Designing an antibody Fv against a HicB-like antitoxin

The target is a HicB-like antitoxin domain-containing protein from Bacillota: MKIGYYAIFDYNEYDEKEEAYGISISFPDIPECISCARSEEEGLLMAQEALKLNTLTMQVYELPKMTPLKDINLKDNEKAFFISYNTEDIDLSEFTFYDDEGNVIFLQRK

The starting Fv, numbered sequentially along each chain: VH: QVQLKESGPGILQPSQTLSLTCSFSGFPPFLPAMTISWIRQPSGKGLEWLAHILLAGFKYYNPSLKSRLKISKDTSNNQVFLKITSVDTADTATYYCVQSPFDYWGQGTSVTVSS VL: DIVLTQSPGSLAVSLGQRATISCRASESVTSSGTSYVHWYQQKPGQPPKLLIYRALYRASGIPDRFSGSGSRTDFTLTINPVEADDVATYYCQQVKKRPLTFGAGTKLEIK

Predicted structure:
């Protein structure tokens, strides 16, 4: 199954004296899904990794609706990129999750 | 398994700087895309989000406390730090570090600012 | 800041009965058909434990007697039937907008 959402790349400097970073990344449809990058090329990879991490435990019915590009309001220093991945490309066995009792929980997607 | 553990000074006096450490282990392969947050809770009261840091480096602060907060990381030792400057008795709380998106919480560390 | 108002502040419920806890947001926390409200259970001396995420979905290992409902600004946690192990304080949290904010909590007791 293919999962895809628009990411917003914000090119404003945000706290450069702490780190030398140029891009903050957010997903309007998934507010908790955030990332950052030093370049646009790195940002496309980091955005995909963040999307995978934040959606890999979601069932199909849990997935937010995707906002089309025409409905996204971009600020002057922002760009939108469509970020996607195929769920078959993720090996869920690499993720071991435990419940409160210490039992192993495996992730499954319908 | 993912584990988080907070450590701190236990007791401070007003005007000192509170330094907290979150030590973590057992995370999946997407470590740089993970977020570590600091949340505090005064005894018998509610929860307050303080800051979070992406392990790739970006930082976000609660605006009401931003002038007193500094979050940082040491990824080589799997640690995230929080400093709160100029503490007073209102900063007395249990402090938690929390991993997102998987919602792992540390056990918390108690901090008391005594007069 | 998005303010979350929980009600009631406390409630006492008989074993086997239904408990209903409300969380109202000062502005919509729904985006793209998904509501970014979480519910936590907290027992004394323990960190909060996630019960319900994105308003509707039970976290792993949470029994189906816990359920969430609502959208936009009005959200409900339902515990039915209430068991003795449910004595705790319950918090809602919104994660749509920074700063992330919590409700003041609702203390559940058995009468």
């Amino acid at each position: 199954m293919k999962i895809g959402y628009y990411a917003i790349f914000d090119y404003n400097e945000y706290d450069e004296k702490e780190e030398a970073y140029g891009i903050s990344i957010s997903f309007p449809d998934i507010p908790e899904c955030i990332s950052c990058a030093r370049s646009e090329e790195e940002g496309l990879l980091m955005a995909q990794e963040a999307l995978k991490l934040n959606t890999l435990t979601m069932q199909v019915y849990e997935l937010p609706k995707m906002t089309p590009l025409k409905d996204i309001n971009l600020k002057d220093n922002e760009k939108a990129f469509f970020i996607s991945y195929n769920t078959e490309d993720i090996d869920l066995s690499e993720f071991t999750f435990y419940d409160d009792e210490g039992n192993v929980i495996f992730l499954q997607r319908k | 398994q993912v584990q988080l553990k907070e450590s701190g000074p236990g007791i401070l006096q007003p005007s000192q700087t509170l330094s907290l450490t979150c030590s973590f282990s057992g995370f999946p392969p997407f470590l740089p895309a993970m977020t570590i947050s600091w949340i505090r809770q005064p005894s018998g009261k509610g929860l307050e989000w303080l800051a979070h840091i992406l392990l790739a480096g970006f930082k976000y602060y609660n605006p009401s406390l931003k002038s007193r907060l500094k979050i940082s990381k040491d990824t080589s030792n799997n640690q995230v730090f929080l400093k709160i400057t100029s503490v007073d008795t209102a900063d007395t709380a249990t402090y938690y570090c929390v991993q997102s998106p998987f919602d792992y919480w540390g056990q918390g560390t108690s901090v008391t600012v005594s007069s | 800041d998005i303010v979350l108002t929980q009600s009631p502040g406390s409630l006492a419920v008989s074993l086997g009965q239904r408990a209903t806890i409300s969380c109202r947001a000062s502005e919509s926390v729904t985006s793209s058909g998904t509501s970014y409200v979480h519910w936590y259970q907290q027992k004394p001396g323990q960190p909060p434990k996630l019960l319900i995420y994105r308003a509707l979905y039970r976290a792993s290992g949470i029994p189906d007697r816990f359920s969430g409902s609502g959208s936009r600004t009005d959200f409900t946690l339902t515990i039915n039937p209430v068991e003795a192990d449910d004595v705790a304080t319950y918090y809602c949290q919104q994660v749509k907008k920074r700063p992330l904010t919590f409700g003041a909590g609702t203390k559940l007791e058995i009468k």

All structures here are computed, and every gain, loss or lack of change in binding is likewise an estimate rather than a measurement.

The first trial is heavy-chain P29L/T35M/G57Y/P101V. P101, in CDR-H3, packs against target L53 and N54, while the other three only graze the target. The modelled interaction gets much weaker. Y57 reaches target Y21 and D100, but the pose shifts, V101 keeps only L53, and heavy-chain P28 leaves target F95. Replacing two prolines and a glycine may reshape the loops, though no single mutation can be blamed.

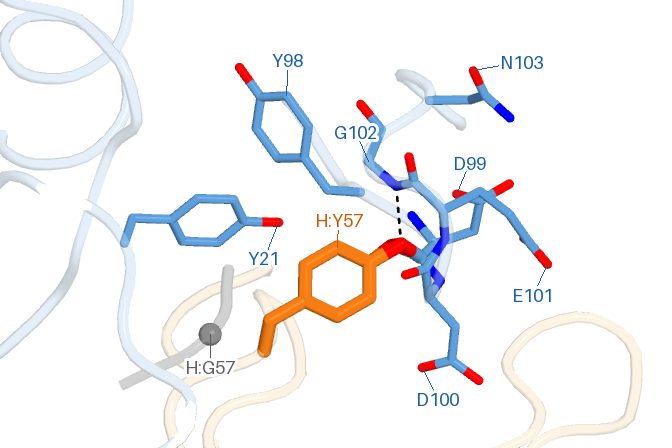
Heavy-chain G57Y near target Y21 and D100, with the old side chain gray, the new one orange and target residues blue. Dashes in these pictures mark polar contacts in a single prediction; the text counts only contacts that most of the models share.

Next, heavy-chain T35R/L54K is combined with light-chain R54N/S60W. Heavy-chain L54 lies on the target's I34–C36 strand, light-chain R54 contacts target M58 and forms a salt bridge with E62, and the other two make glancing contacts. This is predicted to diminish binding sharply. No reliable pose emerges, but placing two positive charges by a largely nonpolar strand is a plausible cost.

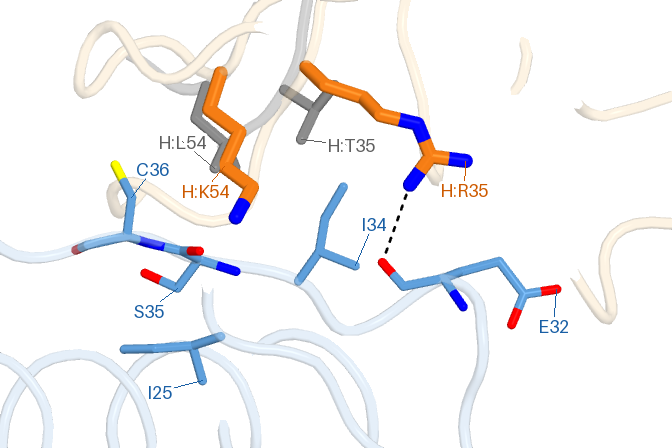
Heavy-chain L54K and T35R beside target I34, S35 and C36.

Heavy-chain A56P changes a CDR-H2 alanine that brushes target Y21 and C36. The mutation is predicted to be deleterious. Proline packs against C36, and some contacts form elsewhere, but heavy-chain K59 loses its salt bridge to target E18. Perhaps the ring constrains the loop unfavorably.

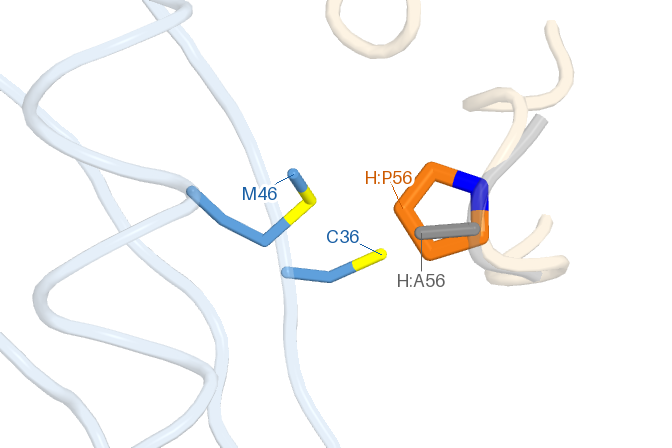
Heavy-chain A56P with target C36 and M46.

Light-chain R54K alters the CDR-L2 arginine that meets target M58 and E62. Predicted binding is essentially unchanged, so the starting design remains the incumbent. Lysine pairs with target E32 instead, suggesting that either cation can find a partner on this acidic surface.

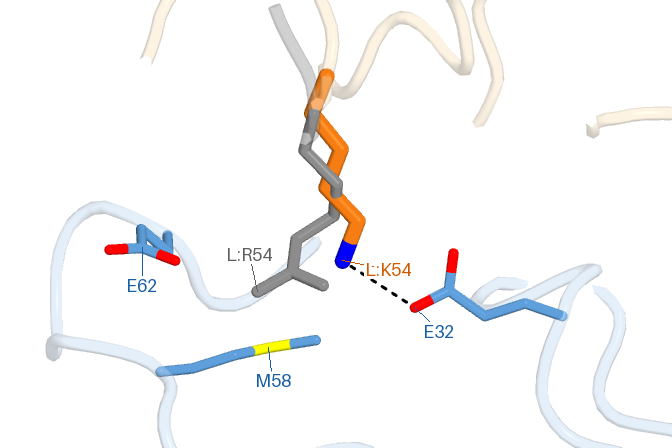
Light-chain R54K among target E32, M58 and E62.

Heavy-chain T35V/A56Y/F102L now comes with light-chain S32E. T35 and A56 hardly reach the target, F102 rests on target L53 and F97, and S32 hydrogen-bonds to target D29, T67 and the K65 backbone. The variant is a far poorer predicted binder. Without a dependable pose, repulsion between the new glutamate and D29 is only one possible explanation.

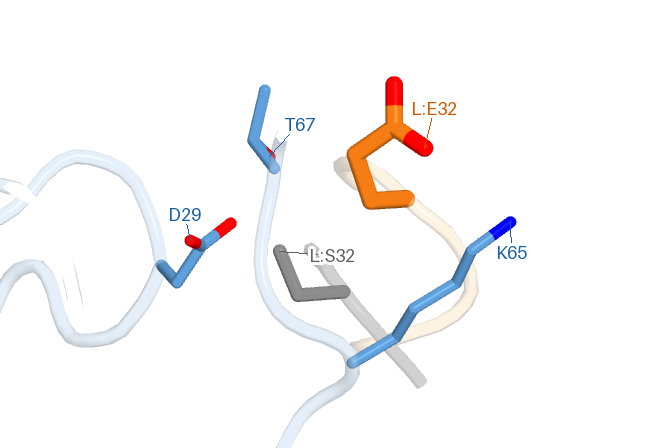
Light-chain S32E near target D29, K65 and T67.

Heavy-chain F102S changes that CDR-H3 phenylalanine alone, at its site against target L53 and F97. It is predicted to weaken binding. Serine makes no lasting contact, and is probably too small and polar to cover this hydrophobic patch.

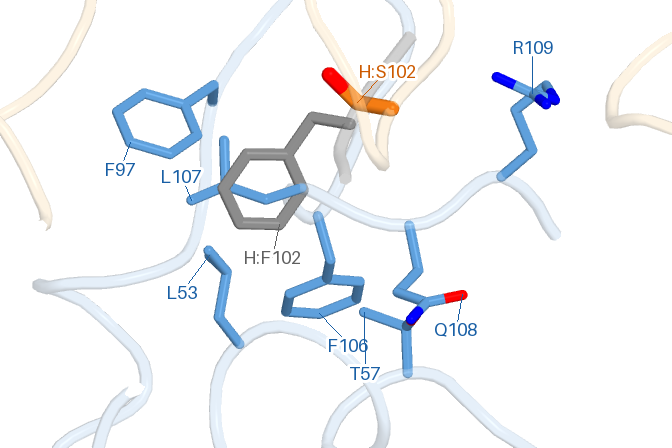
Heavy-chain F102S with target L53, T57 and F97.

The following trial joins heavy-chain F30Y/G57T/K59Y to light-chain S31R. F30, in CDR-H1, packs against target E49, L53 and F95, K59 pairs with target E18, and G57 and S31 are marginal. The modelled interaction gets weaker. In a shifted pose, light-chain R31 gains target P28, but heavy-chain Y30 has no stable contact and the salt bridge is gone. Either loss could contribute.

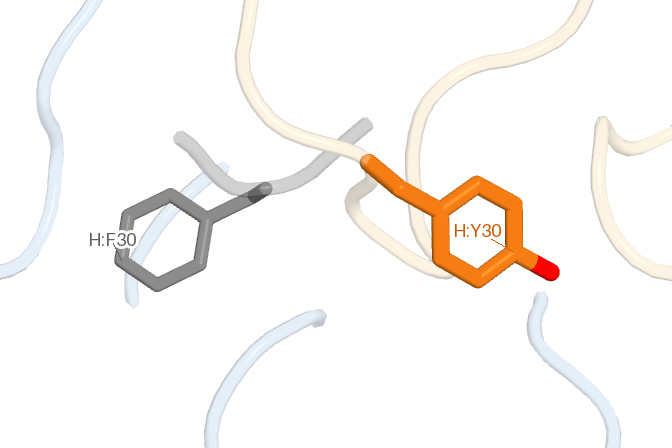
Heavy-chain F30Y, with the old binder superposed on the new pose and no target residue near enough to draw.

Heavy-chain F58Y/Y60S/F102D is tried with light-chain Y36F. F58 spans target Y14, Y21, I23, S24 and C36, Y60 skims S24 and I34, and F102 covers L53 and F97. Light-chain Y36 packs against target P31 and hydrogen-bonds to the D29 backbone. The set is predicted to be strongly deleterious. The pose moves, Y58 contacts only I34 and C36, and F36 cannot make the hydrogen bond. D102 largely leaves its hydrophobic patch, a likely contributor given the serine result.

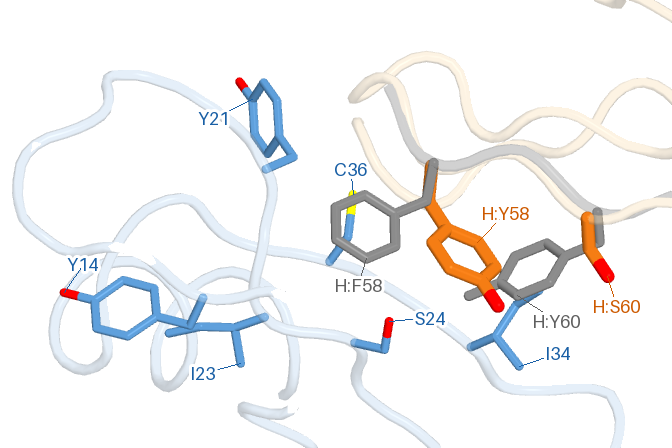
Heavy-chain F58Y and Y60S near target Y21, S24, I34 and C36.

Heavy-chain F58M acts alone on the CDR-H2 ring that stretches from target Y14 and Y21 to C36. It is predicted to boost binding, and becomes the incumbent. Methionine touches only S24 and C36, so added contact is not the explanation. A flexible side chain may fit where the ring was crowded.

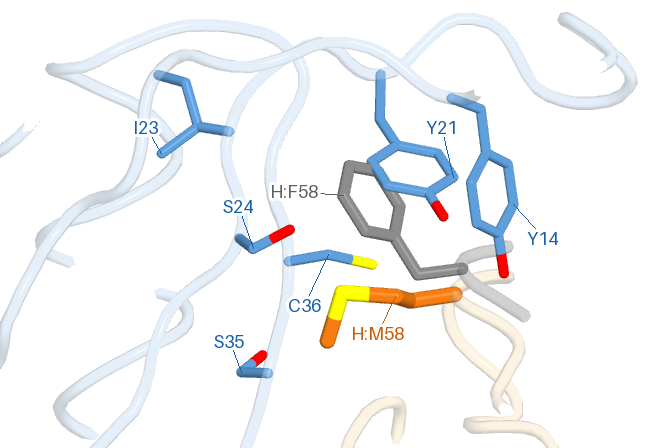
Heavy-chain F58M with target Y14, Y21, S24 and C36.

Heavy-chain M58A then trims the methionine lying against target S24 and C36. The modelled interaction gets stronger again, and alanine is carried forward. It sits against Y21 and C36, while small rearrangements elsewhere bring light-chain L50 onto target K110. The trend from phenylalanine through methionine to alanine suggests that less bulk lets CDR-H2 settle more comfortably.

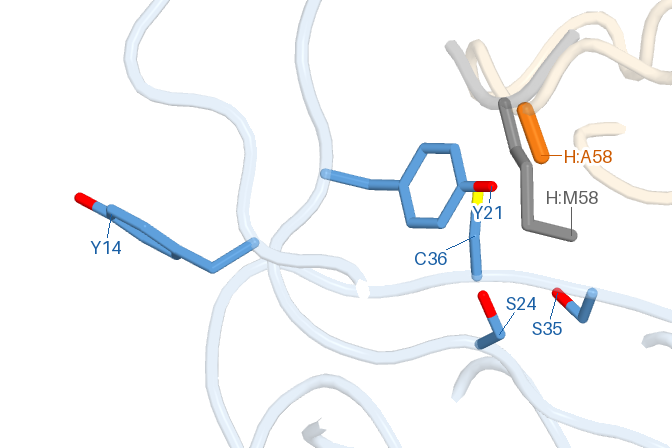
Heavy-chain M58A with target Y21, S24 and C36.

Heavy-chain H52N/Y104F is next paired with light-chain Y36L/S60N. Y104 contacts target K110, Y36 holds target P31 and the D29 backbone, and H52 and S60 make only slight contact. The combination is predicted to be neutral and is not kept. L36 retains P31 without the hydrogen bond, F104 moves to target F97 and I105, and neither asparagine engages. Gains and losses may cancel.

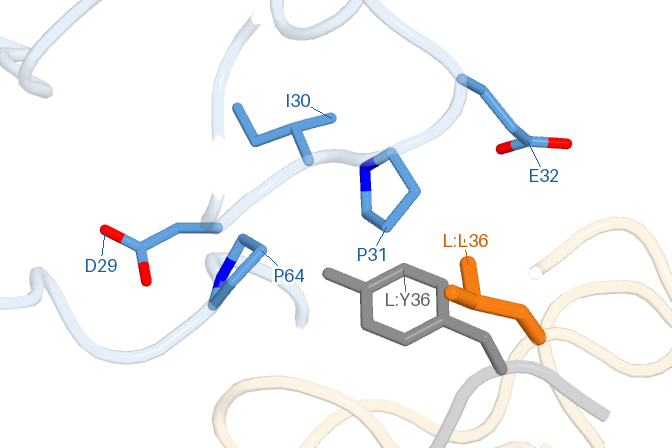
Light-chain Y36L beside target D29, P31 and E32.

In heavy-chain F27R/A58V/K59E/P101G, F27 has no regular partner, A58 meets target Y21 and C36, K59 now pairs with target E19, and P101 contacts target L53 and R109. The result is a much poorer predicted binder. No trustworthy pose is available, though charge reversal opposite E19 and a more flexible CDR-H3 are both reasonable suspects.

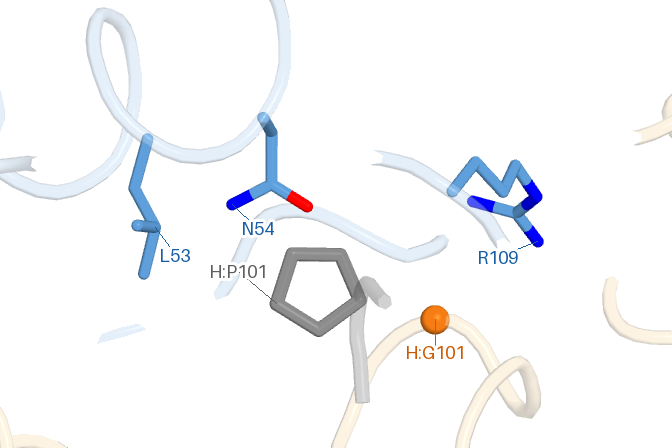
Heavy-chain P101G near target L53, N54 and R109, with the variant superposed on the earlier design's pose.

Light-chain S32G removes a CDR-L1 side chain that hydrogen-bonds to target D29, from a residue whose backbone bonds to that of K65. Predicted binding holds level, and the incumbent stays. Glycine preserves the backbone bond, implying that the hydroxyl adds little.

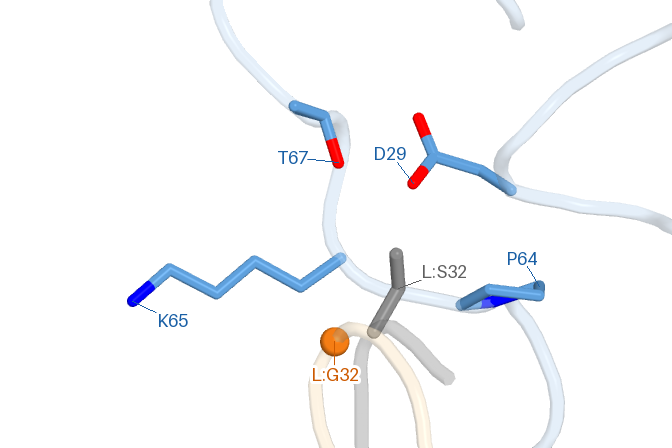
Light-chain S32G with target D29, P64 and K65.

Light-chain S32G returns within S31A/S32G/K96Y, together with heavy-chain P28S. Light-chain S31 hydrogen-bonds to the target's P28 backbone, S32 contacts target D29 and K65, and K96 grazes target P31. Heavy-chain P28 lies against target F95, F97 and L107. These mutations are predicted to strengthen binding, and all four enter the incumbent. Light-chain A31 and Y96 both pack against target P31, heavy-chain S28 forms a backbone hydrogen bond with target T96, and heavy-chain P29 and M34 gain target F95 and L53, respectively. Better burial of P31 and the new backbone pairing could each help, but their shares cannot be separated.

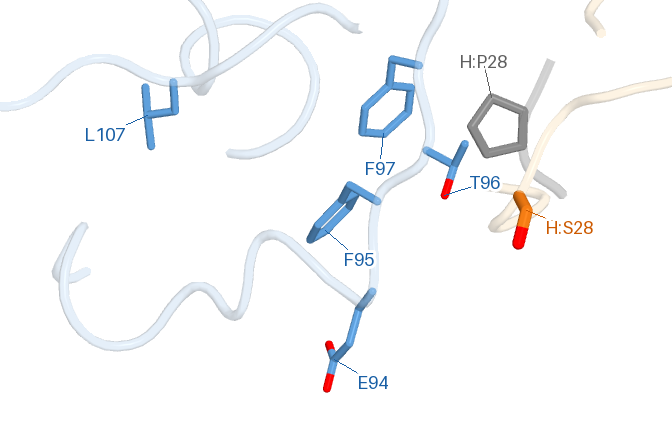
Heavy-chain P28S alongside target F95, T96 and F97.

Heavy-chain S28R/P29V/A58P is then tested with light-chain Y57R. S28 bonds to target T96, P29 rests on F95, and A58 meets Y21 and C36. Y57 packs against target Y61 and E62 and hydrogen-bonds to the Y61 backbone. Binding is predicted to weaken substantially. R57 makes a salt bridge with E62 but abandons Y61, and the two CDR-H1 residues lose their T96 bond and F95 packing. P58 keeps its partners. The new ion pair apparently cannot offset the combined losses.

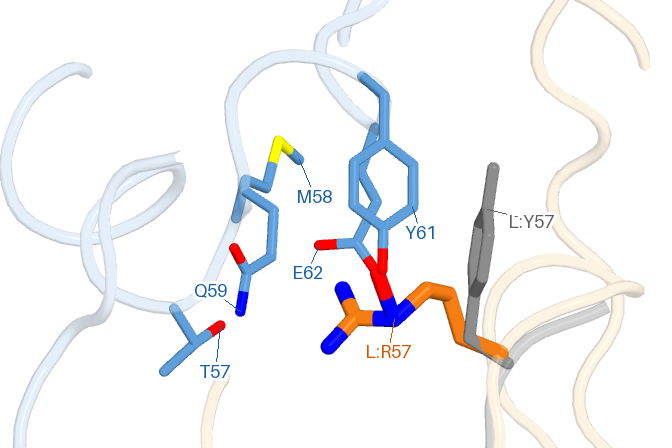
Light-chain Y57R near target Y61 and E62.

Heavy-chain M34I changes a CDR-H1 methionine that contacts target L53 and F97. The effect is predicted to be neutral, and methionine stays. Isoleucine keeps L53 while heavy-chain L31 picks up F97, which may compensate.

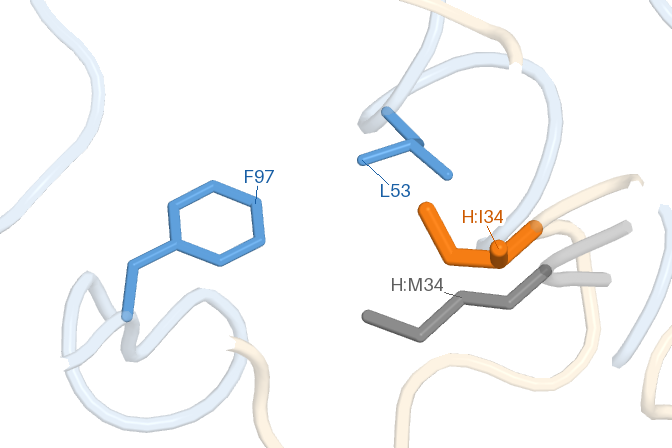
Heavy-chain M34I with target L53 and F97.

Light-chain G32W replaces the glycine whose backbone bonds to target K65. The modelled interaction gets far weaker. Tryptophan packs against target K65, T67 and P68 and hydrogen-bonds to T67, but the backbone bond disappears and light-chain A31 leaves target D29 and P31. Since serine and glycine both fit, the bulky ring probably pushes CDR-L1 out of place.

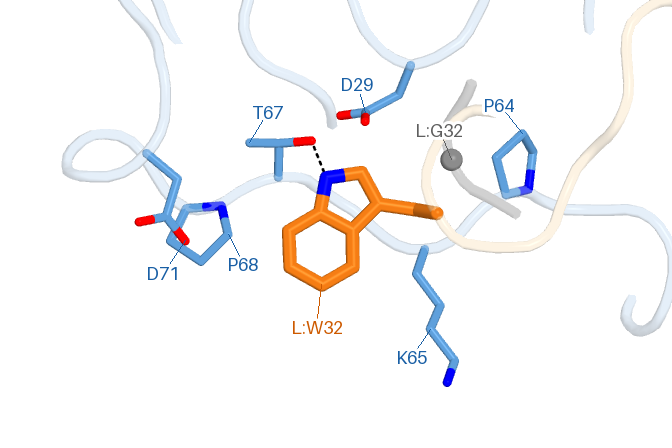
Light-chain G32W with target K65, T67 and P68.

The best design carries heavy-chain P28S/F58A and light-chain S31A/S32G/K96Y. It is a far better predicted binder than the start, with a confidently modelled interface: VH: QVQLKESGPGILQPSQTLSLTCSFSGFSPFLPAMTISWIRQPSGKGLEWLAHILLAGAKYYNPSLKSRLKISKDTSNNQVFLKITSVDTADTATYYCVQSPFDYWGQGTSVTVSS VL: DIVLTQSPGSLAVSLGQRATISCRASESVTAGGTSYVHWYQQKPGQPPKLLIYRALYRASGIPDRFSGSGSRTDFTLTINPVEADDVATYYCQQVYKRPLTFGAGTKLEIK

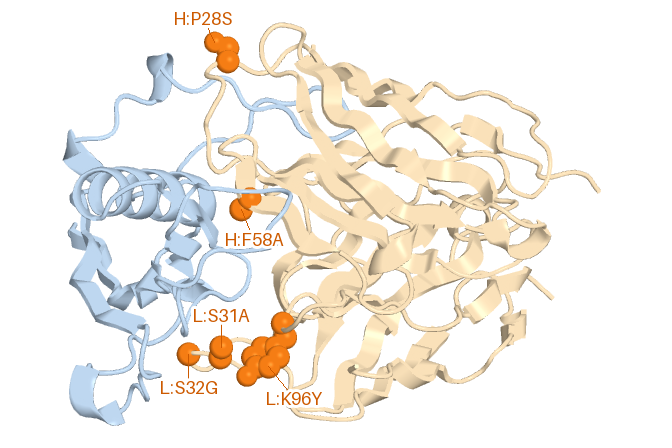
The whole final complex, with the target pale blue, the binder pale orange and side chains that differ from the start as orange spheres.

The predictions favor hydrophobic cover over the target's helical L53 and nearby F95 and F97, supplied by heavy-chain P29, L31, M34, P101 and F102. Isoleucine is tolerated at 34, but serine is disfavored at 102. By the target's I34–C36 strand, the best model keeps heavy-chain L54 and prefers a small residue at 58, with K59 facing target E19. Backbone hydrogen bonds join heavy-chain S28 to target T96 and light-chain G32 to target K65, and light-chain 32 should stay small.

Light-chain A31, Y36 and Y96 surround target P31, although the alanine and Y96 were only tested within a group. Light-chain Y53, R54 and Y57 engage the target's Y61–E62 patch, with lysine an acceptable substitute at 54. The clearest things to avoid in these models are bulk at light-chain 32, proline at heavy-chain 56 and loss of the hydrophobic side chain at heavy-chain 102. Extra local contacts do not by themselves improve predicted binding, especially when neighboring residues lose theirs.